Side-chain changes in a minibinder against 4-hydroxybenzoyl-CoA thioesterase

The target is 4-hydroxybenzoyl-CoA thioesterase from Alphaproteobacteria.

Target sequence: MANLVYRRQFTVEWGHCDPAGIVFNSRFFEFFDWSAWRLFETALNVRPSELASVFGIVGIPLVDAKARFLKPAKFNDVADIASEVSEFRRSSFEVAHRISIGGELAVEGSETRVWAGRDPDDPAKMKGVPIPAAVIARFRAAA

Starting binder, 63 residues: MDYLLYFYDVDPDGKKTFLGIIRAARFKDLDEESLKYTAEEGNDYEIMVTAEEFLDDKEEDKR

Predicted complex (target, then binder):
């Protein structure tokens, strides 16, 4: 079984860039976030607002991330992003992201996210809960 | 939830030099602040992110 990969092409917009027309590096974590959610929507066939009613969880929060910036992205660059879940644990999982410009890898990143319900000891907080096997299977079913 | 962002310069040999740390609630809040940490010409740039609230939950998972 191969991992489901979400692929998207997008153009760098002026609003992503510093005055020299180069993308603020921290903005790439926003690109990772929306690409990850597109991947989740594809795999799970739900919108984020439906997570509680369909899966009984309150969110899929980010807890760690990393990005290596290999070449700058500029205003009007056309970027290709590829995102996949690379690893599942009991209640957390890793999403791998690669962003290429002109066929060359520009940014390599990863996110650790948690399959999160409400914390039974503190309803204002979230706590990781076991990821159902049926959910895991959806991230591998496209192969 | 607050994020801690750690900024590094990575030379061609893979040596990382810590540049600084920023706390923010959202990544877009970092636009101008992130400019004060830059890598030397010819080096790569790396950012590592940790969400403070979930450190205990993360320790429950093995890997």

All structures and outcomes here are computed rather than measured, so read every effect on binding as a prediction.

Q: In the starting design, which is the current lead, Ile47 on the binder's fourth strand rests against target Asn25, Phe29 and Phe69 and pairs its backbone with Ala67. Which label fits the predicted effect of I47S: beneficial, detrimental or neutral?

A: Detrimental, by a wide margin. The mutant cannot be placed on the target with confidence. A small, polar serine probably leaves the space beside the target's aromatic rings unfilled.

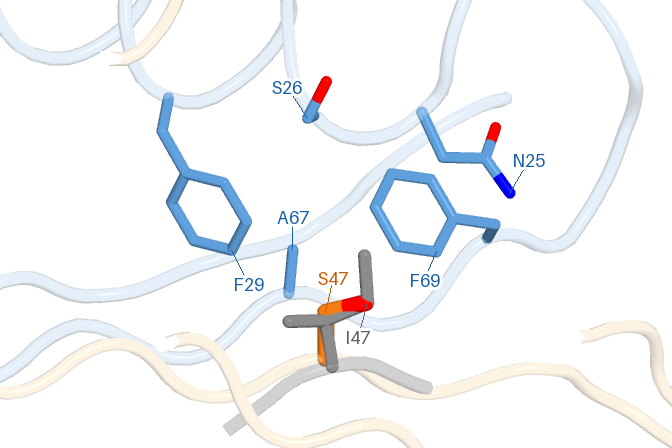
I47S beside target Asn25, Ser26, Phe29, Ala67 and Phe69, with the old side chain in gray, the new one in orange and target residues in blue. Only one of the repeated predictions is pictured each time, with dashes for its possible hydrogen bonds; the text goes by what most predictions agree on, which may be fewer bonds.

Q: Lys62, in the binder's second helix, has no lasting contact with the target. Does K62H compromise predicted binding relative to the current lead?

A: No, it roughly matches it. Histidine finds no steady partner either, which probably explains the tie. Lys62 stays.

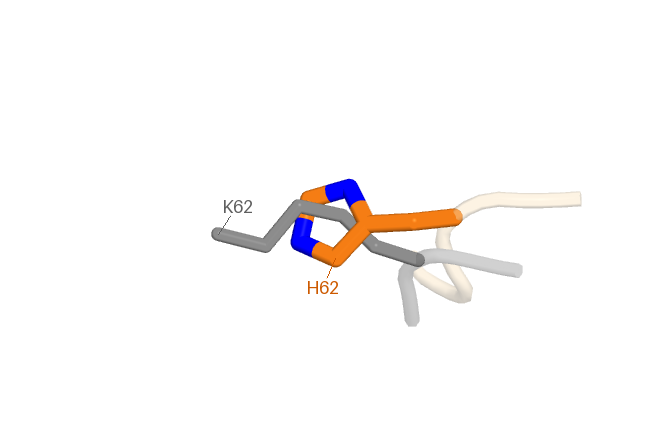
K62H, with no target residue near enough to draw.

Q: Arg63, the binder's last residue, also lacks a steady target contact. Where is the R63D mutant predicted to land relative to the current lead?

A: On par. The aspartate forms a hydrogen bond to the backbone of target Arg90, but a bond from a presumably mobile chain end may be worth little. The change is not kept.

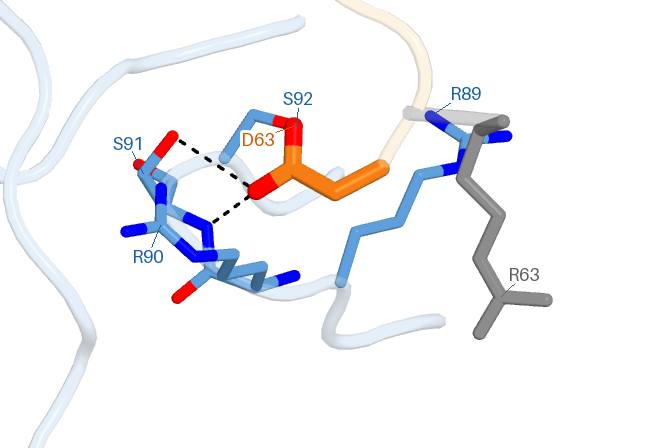
R63D near target Arg89, Arg90, Ser91 and Ser92, with the old binder laid onto the new pose.

Q: Glu60, in the binder's second helix, does not consistently touch the target. In the computational model, does E60N tighten or loosen the complex?

A: Neither to any clear degree. Asparagine is just as unengaged, and elsewhere binder Lys28 stops leaning on target Arg27 at no evident cost. The lead keeps Glu60.

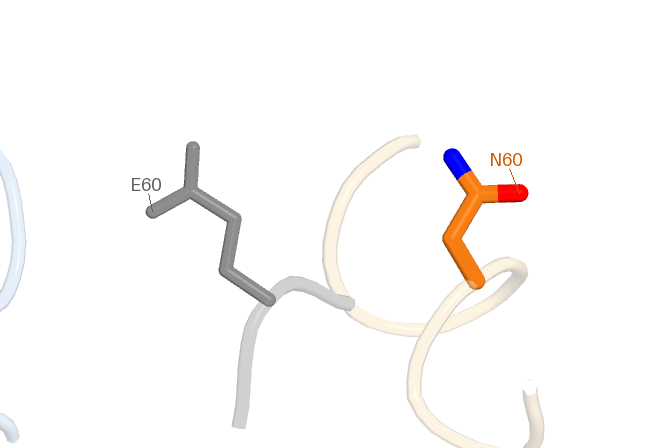
E60N, with the old binder overlaid on the new pose and no target residue in drawing range.

Q: Leu30, in the binder's first helix, presses against Ser26 in a target helix. In which direction is L30A predicted to shift affinity?

A: Upward, and strongly. Alanine only grazes target Ser26, while binder Ile47 now reaches that serine and binder Asp31 settles against target Arg27. Binder Glu46 loses its packing with target Lys66. The leucine was probably too bulky here, and trimming it may let its neighbours seat more closely. L30A becomes the current lead.

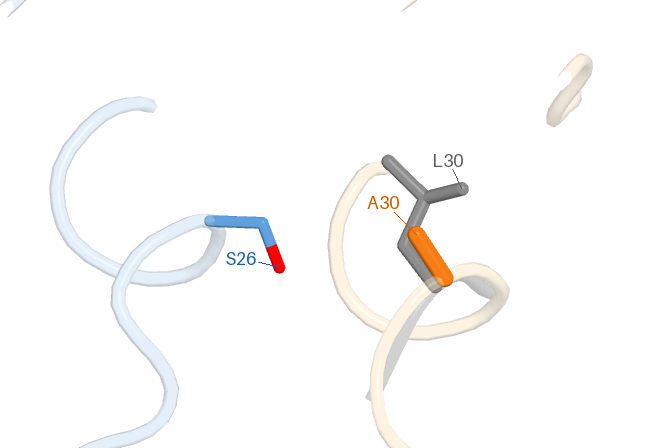
L30A next to target Ser26.

Q: Tyr45, on the binder's fourth strand, touches target Asn25 and Phe69 and shares a backbone hydrogen bond with Phe69. Is Y45W predicted to be beneficial, detrimental or neutral?

A: Detrimental. Tryptophan keeps these contacts, but binder Ile47 loses touch with target Ser26. The larger ring may crowd this part of the strand without gaining a new partner.

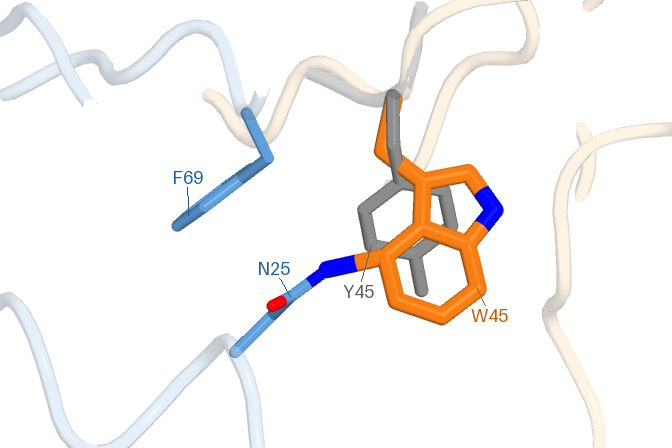
Y45W beside target Asn25 and Phe69.

Q: Leu35, in the binder's first helix, lies against target loop residues Asp18 and Phe24. Is L35W expected to compromise binding relative to the current lead?

A: Yes, modelled binding weakens. Tryptophan keeps both partners and adds target Pro19, while binder Asp31 loses its packing against target Arg27. Making room for the ring may nudge the helix, so a wider contact need not mean a better fit.

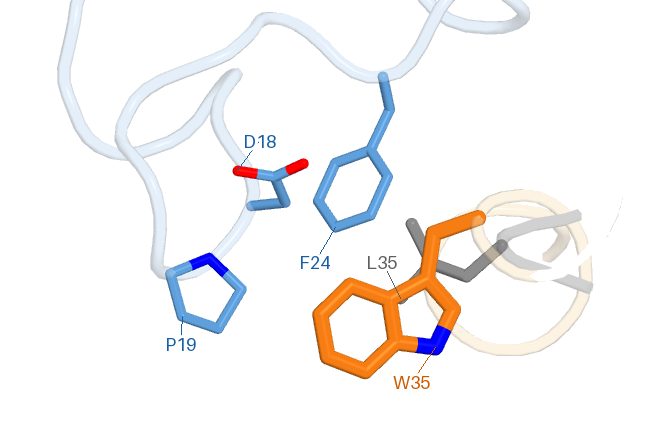
L35W with target Asp18, Pro19 and Phe24.

Q: Asp44, on the binder's fourth strand, lies against target Arg68 and forms a salt bridge with it. Where does the model place D44N relative to the current lead?

A: Below it. Asparagine merely brushes target Arg68, Phe69 and Leu70, and binder Val10 also loses contact with Arg68. Since asparagine is nearly the same size as aspartate, the missing negative charge is the likely cause.

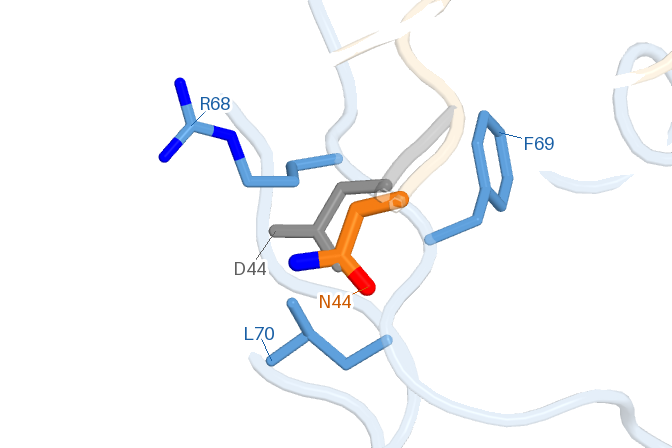
D44N near target Arg68, Phe69 and Leu70.

Q: Binder Ile47 now sits among target Asn25, Ser26, Phe29 and Phe69, with its backbone bonded to Ala67. Does I47W tighten or loosen the modelled complex?

A: It loosens it greatly. Tryptophan retains the same partners, but binder Lys28 loses its backbone hydrogen bond to target Glu30, while binder Asp31 gains a hydrogen bond to target Ser26. These shifts hardly explain so large a drop. The site probably needs a nonpolar group close to isoleucine in size and shape.

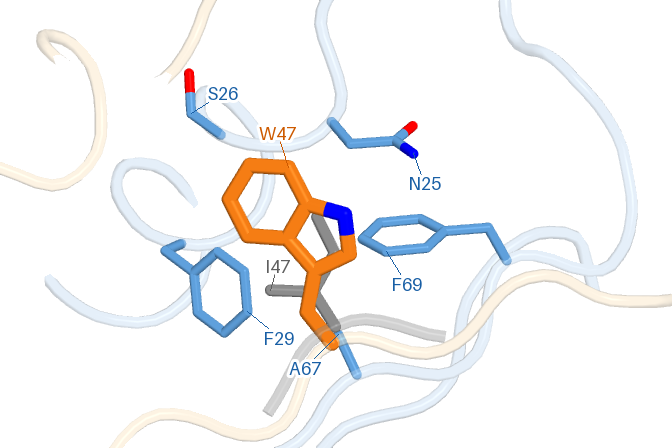
I47W among target Asn25, Ser26, Phe29, Ala67 and Phe69.

Q: Lys28, in the binder's first helix, leans on target Arg27, and its backbone hydrogen-bonds to target Glu30. Which way is K28Y predicted to move affinity?

A: Downward. Tyrosine makes the same contacts, so they do not explain the result. One possibility is that a positive charge near target Glu30 helps even without a salt bridge.

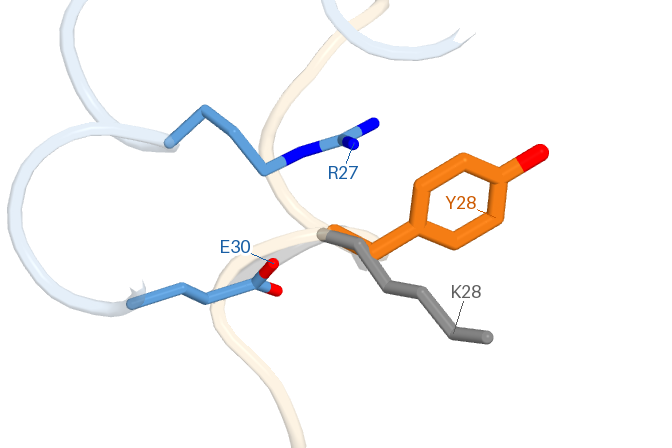
K28Y beside target Arg27 and Glu30.

Q: Asp31, in the same binder helix, nestles against target Phe24 and Arg27 and forms a salt bridge with the arginine. Is the computed effect of D31E beneficial, detrimental or neutral?

A: Detrimental. Glutamate preserves the salt bridge and the Phe24 contact, but neither it nor binder Lys28 packs against target Arg27. With the charge unchanged, the extra length probably spoils a close fit.

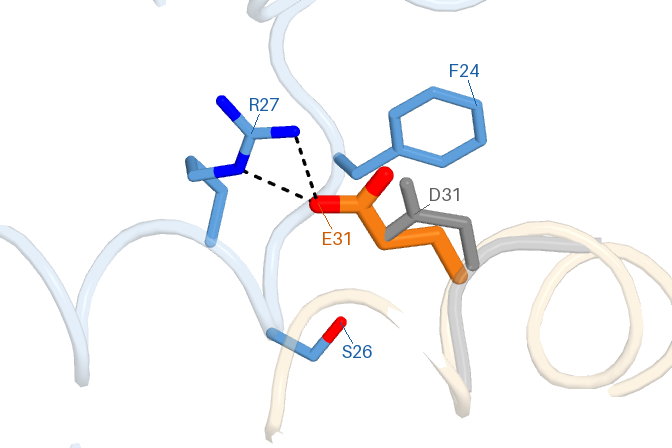
D31E with target Phe24, Ser26 and Arg27.

Q: The current lead still has Lys28, touching target Arg27 and bonded through its backbone to target Glu30. Does K28D compromise predicted binding?

A: Yes, it does. Aspartate keeps those contacts but puts a negative charge close to Glu30. Farther away, binder Lys58 lets go of target Asp64, and binder Lys62 takes over the salt bridge. Repulsion may contribute, and together with K28Y this suggests that the positive charge at position 28 is useful.

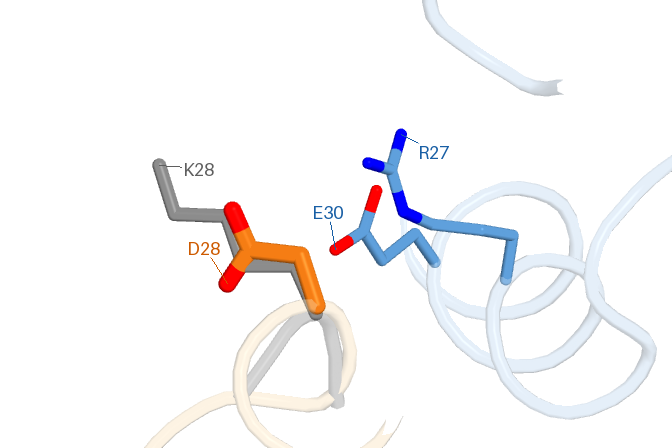
K28D beside target Arg27 and Glu30.

Q: Binder Glu60 still has no regular partner on the target. Where does E60L land in the predictions, relative to the current lead?

A: About level. Leucine makes no steady contact, and binder Lys58 loses its packing against target Asp64. As with E60N, the side chain probably matters little because it stays out of the interface. Glu60 remains.

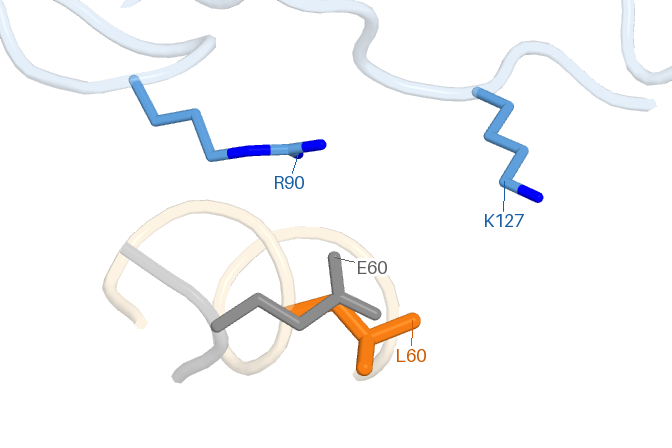
E60L with target Arg90 and Lys127.

Q: Val49, on the binder's fourth strand, fits against target Phe29 and Ala65 and pairs its backbone with Ala65. In the model, does V49N tighten or loosen the complex?

A: It loosens it severely, and no reliable bound arrangement emerges. Burying a polar amide against nonpolar side chains probably costs hydrogen bonds to water that the target cannot replace.

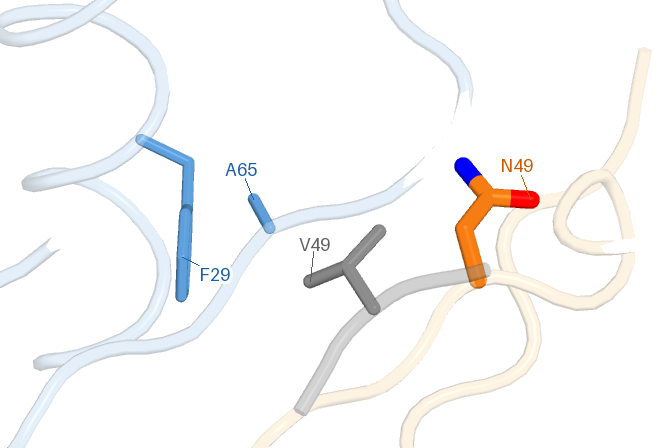
V49N near target Phe29 and Ala65, with the mutant laid onto the earlier design's pose.

Q: In the current lead, Asp61 of the second helix only skims target Arg89. In which direction is D61N predicted to shift affinity?

A: Neither; expected affinity is about the same, although the contacts rearrange. Asparagine lies against target Val114 and Lys127 and hydrogen-bonds to the Gly128 backbone, while its own backbone bonds to Ser91. Binder Phe54 gains a backbone bond with target Met126, and binder Leu55 meets target Val114 and Met126. However, binder Phe54 leaves target Val63, and binder Lys58 leaves target Asp64. Gains and losses may cancel, and the change is not kept.

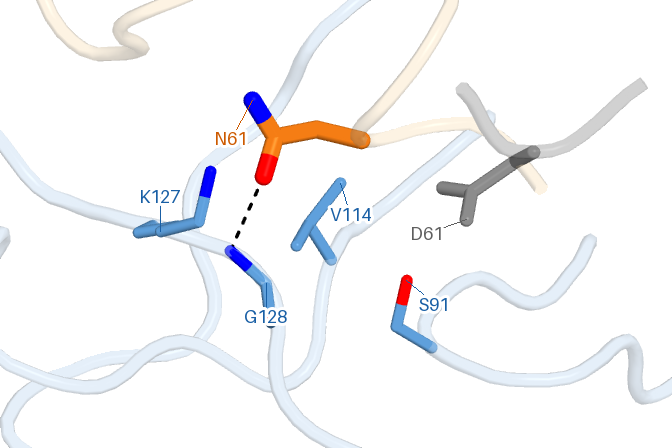
D61N with target Ser91, Val114, Lys127 and Gly128, the old binder overlaid on the new pose.

Q: Binder Tyr45 still contacts target Asn25 and Phe69 and pairs with the Phe69 backbone. Which label does the prediction give Y45V: beneficial, detrimental or neutral?

A: Beneficial. Valine keeps the packing and backbone bond with Phe69 but gives up Asn25. Packing also lapses between binder Asp31 and target Arg27, and between binder Ile47 and target Ser26, so contacts do not explain the gain. Valine's strong preference for strands may steady the pairing, and the decline with tryptophan also suggests that less bulk suits this spot. The current lead is now L30A/Y45V.

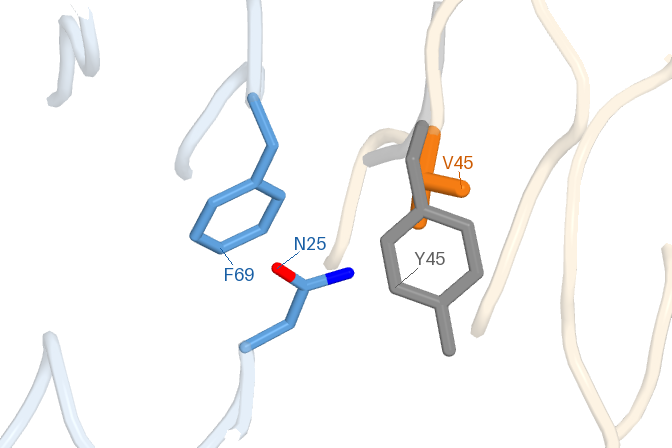
Y45V beside target Asn25 and Phe69.

Q: Met48, on the same binder strand, makes only glancing contact with target Ala65 and Lys66. Does M48F compromise modelled binding relative to the current lead?

A: No, the two are about equal. Phenylalanine rests on target Lys66, while binder Glu46 loses its salt bridge to target Arg68, perhaps an even trade. Met48 stays.

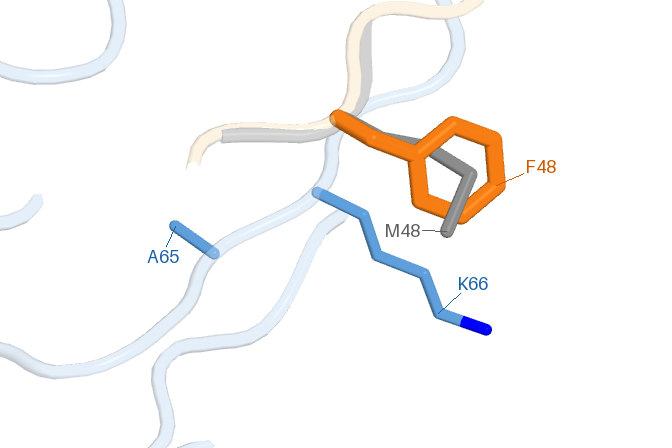
M48F next to target Ala65 and Lys66.

Q: In the current lead, binder Asp61 now has no persistent target contact. Where is the D61I mutant predicted to land relative to that lead?

A: Above it. Isoleucine tucks against target Val63 and Val114, and its backbone hydrogen-bonds to Ser92. Binder Phe54 trades target Met126 for Leu62, and binder Lys62 gains contact with target Thr112. A branched nonpolar side chain probably covers these valines better than aspartate or asparagine can. D61I joins the current lead.

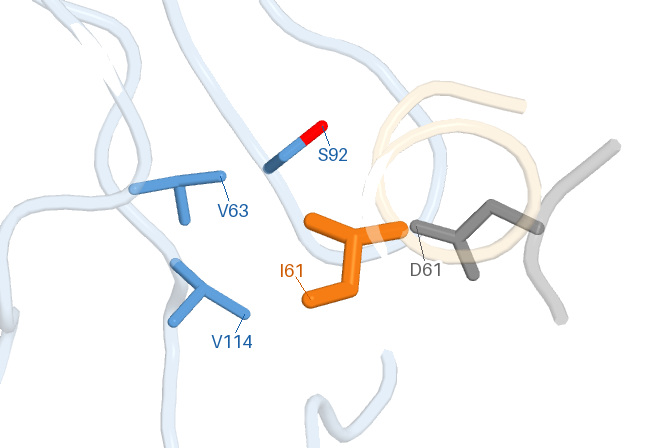
D61I with target Val63, Ser92 and Val114, the old binder laid onto the new pose.

Q: Binder Lys62 now forms a salt bridge with target Asp64, touches Arg89 and Thr112, and bonds through its backbone to Arg89. Does K62E tighten or loosen the computed complex?

A: Neither appreciably. Glutamate sits near the like charge of target Asp64, but it packs against Val63 and Thr112, and its backbone bonds to Ser92. Binder Arg63 gains backbone hydrogen bonds with target Ser91 and Ser92, while binder Ile61 loses its bond to Ser92. The chain end seems adaptable enough to offset the lost salt bridge. Lys62 is retained.

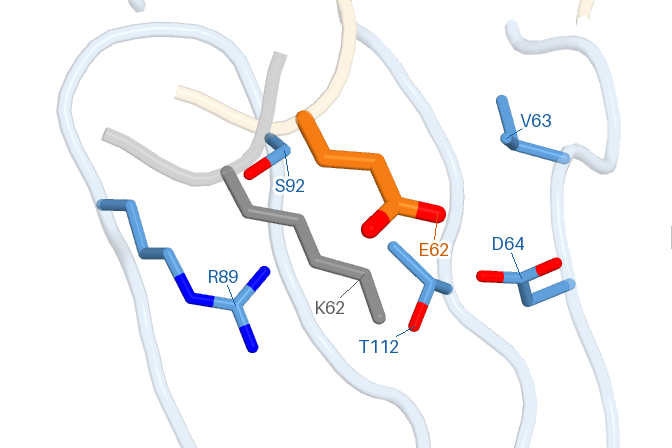
K62E among target Val63, Asp64, Arg89, Ser92 and Thr112.

The best design in the series is L30A/Y45V/D61I. It is predicted to bind far better than the starting design, and its interface is modelled with confidence.

Final sequence: MDYLLYFYDVDPDGKKTFLGIIRAARFKDADEESLKYTAEEGNDVEIMVTAEEFLDDKEEIKR

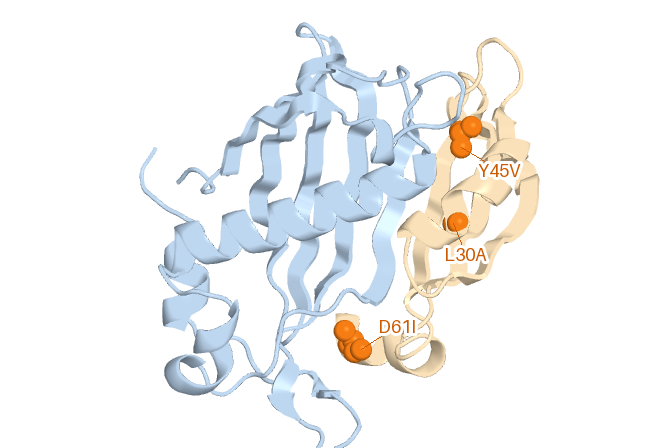
The whole final complex, with the target in pale blue, the binder in pale orange and the side chains that differ from the start as orange spheres.

For this target, the predictions favor a binder strand whose positions 45, 47, 49 and 51 pair backbone to backbone with target Phe69, Ala67, Ala65 and Val63. Compact nonpolar side chains suit that strand. Binder Ile47 and Val49, both against target Phe29, are the most sensitive positions tested, and valine at 45 does better than either large aromatic. Binder Ile61 extends the nonpolar contact over target Val63 and Val114. Binder Tyr3, Phe27 and Phe54 all meet target Leu62, though no mutant tests their importance.

Around this core, the predictions favor a small residue at binder position 30, leucine at 35, lysine at 28 near target Glu30, and aspartates at 31 and 44 facing target Arg27 and Arg68. Binder positions 48, 60, 62 and 63 tolerate the changes tried without benefiting from them. The models argue against polar side chains at 47 or 49, tryptophan at 35, 45 or 47, a longer acid at 31, and giving up the charge at 28 or 44.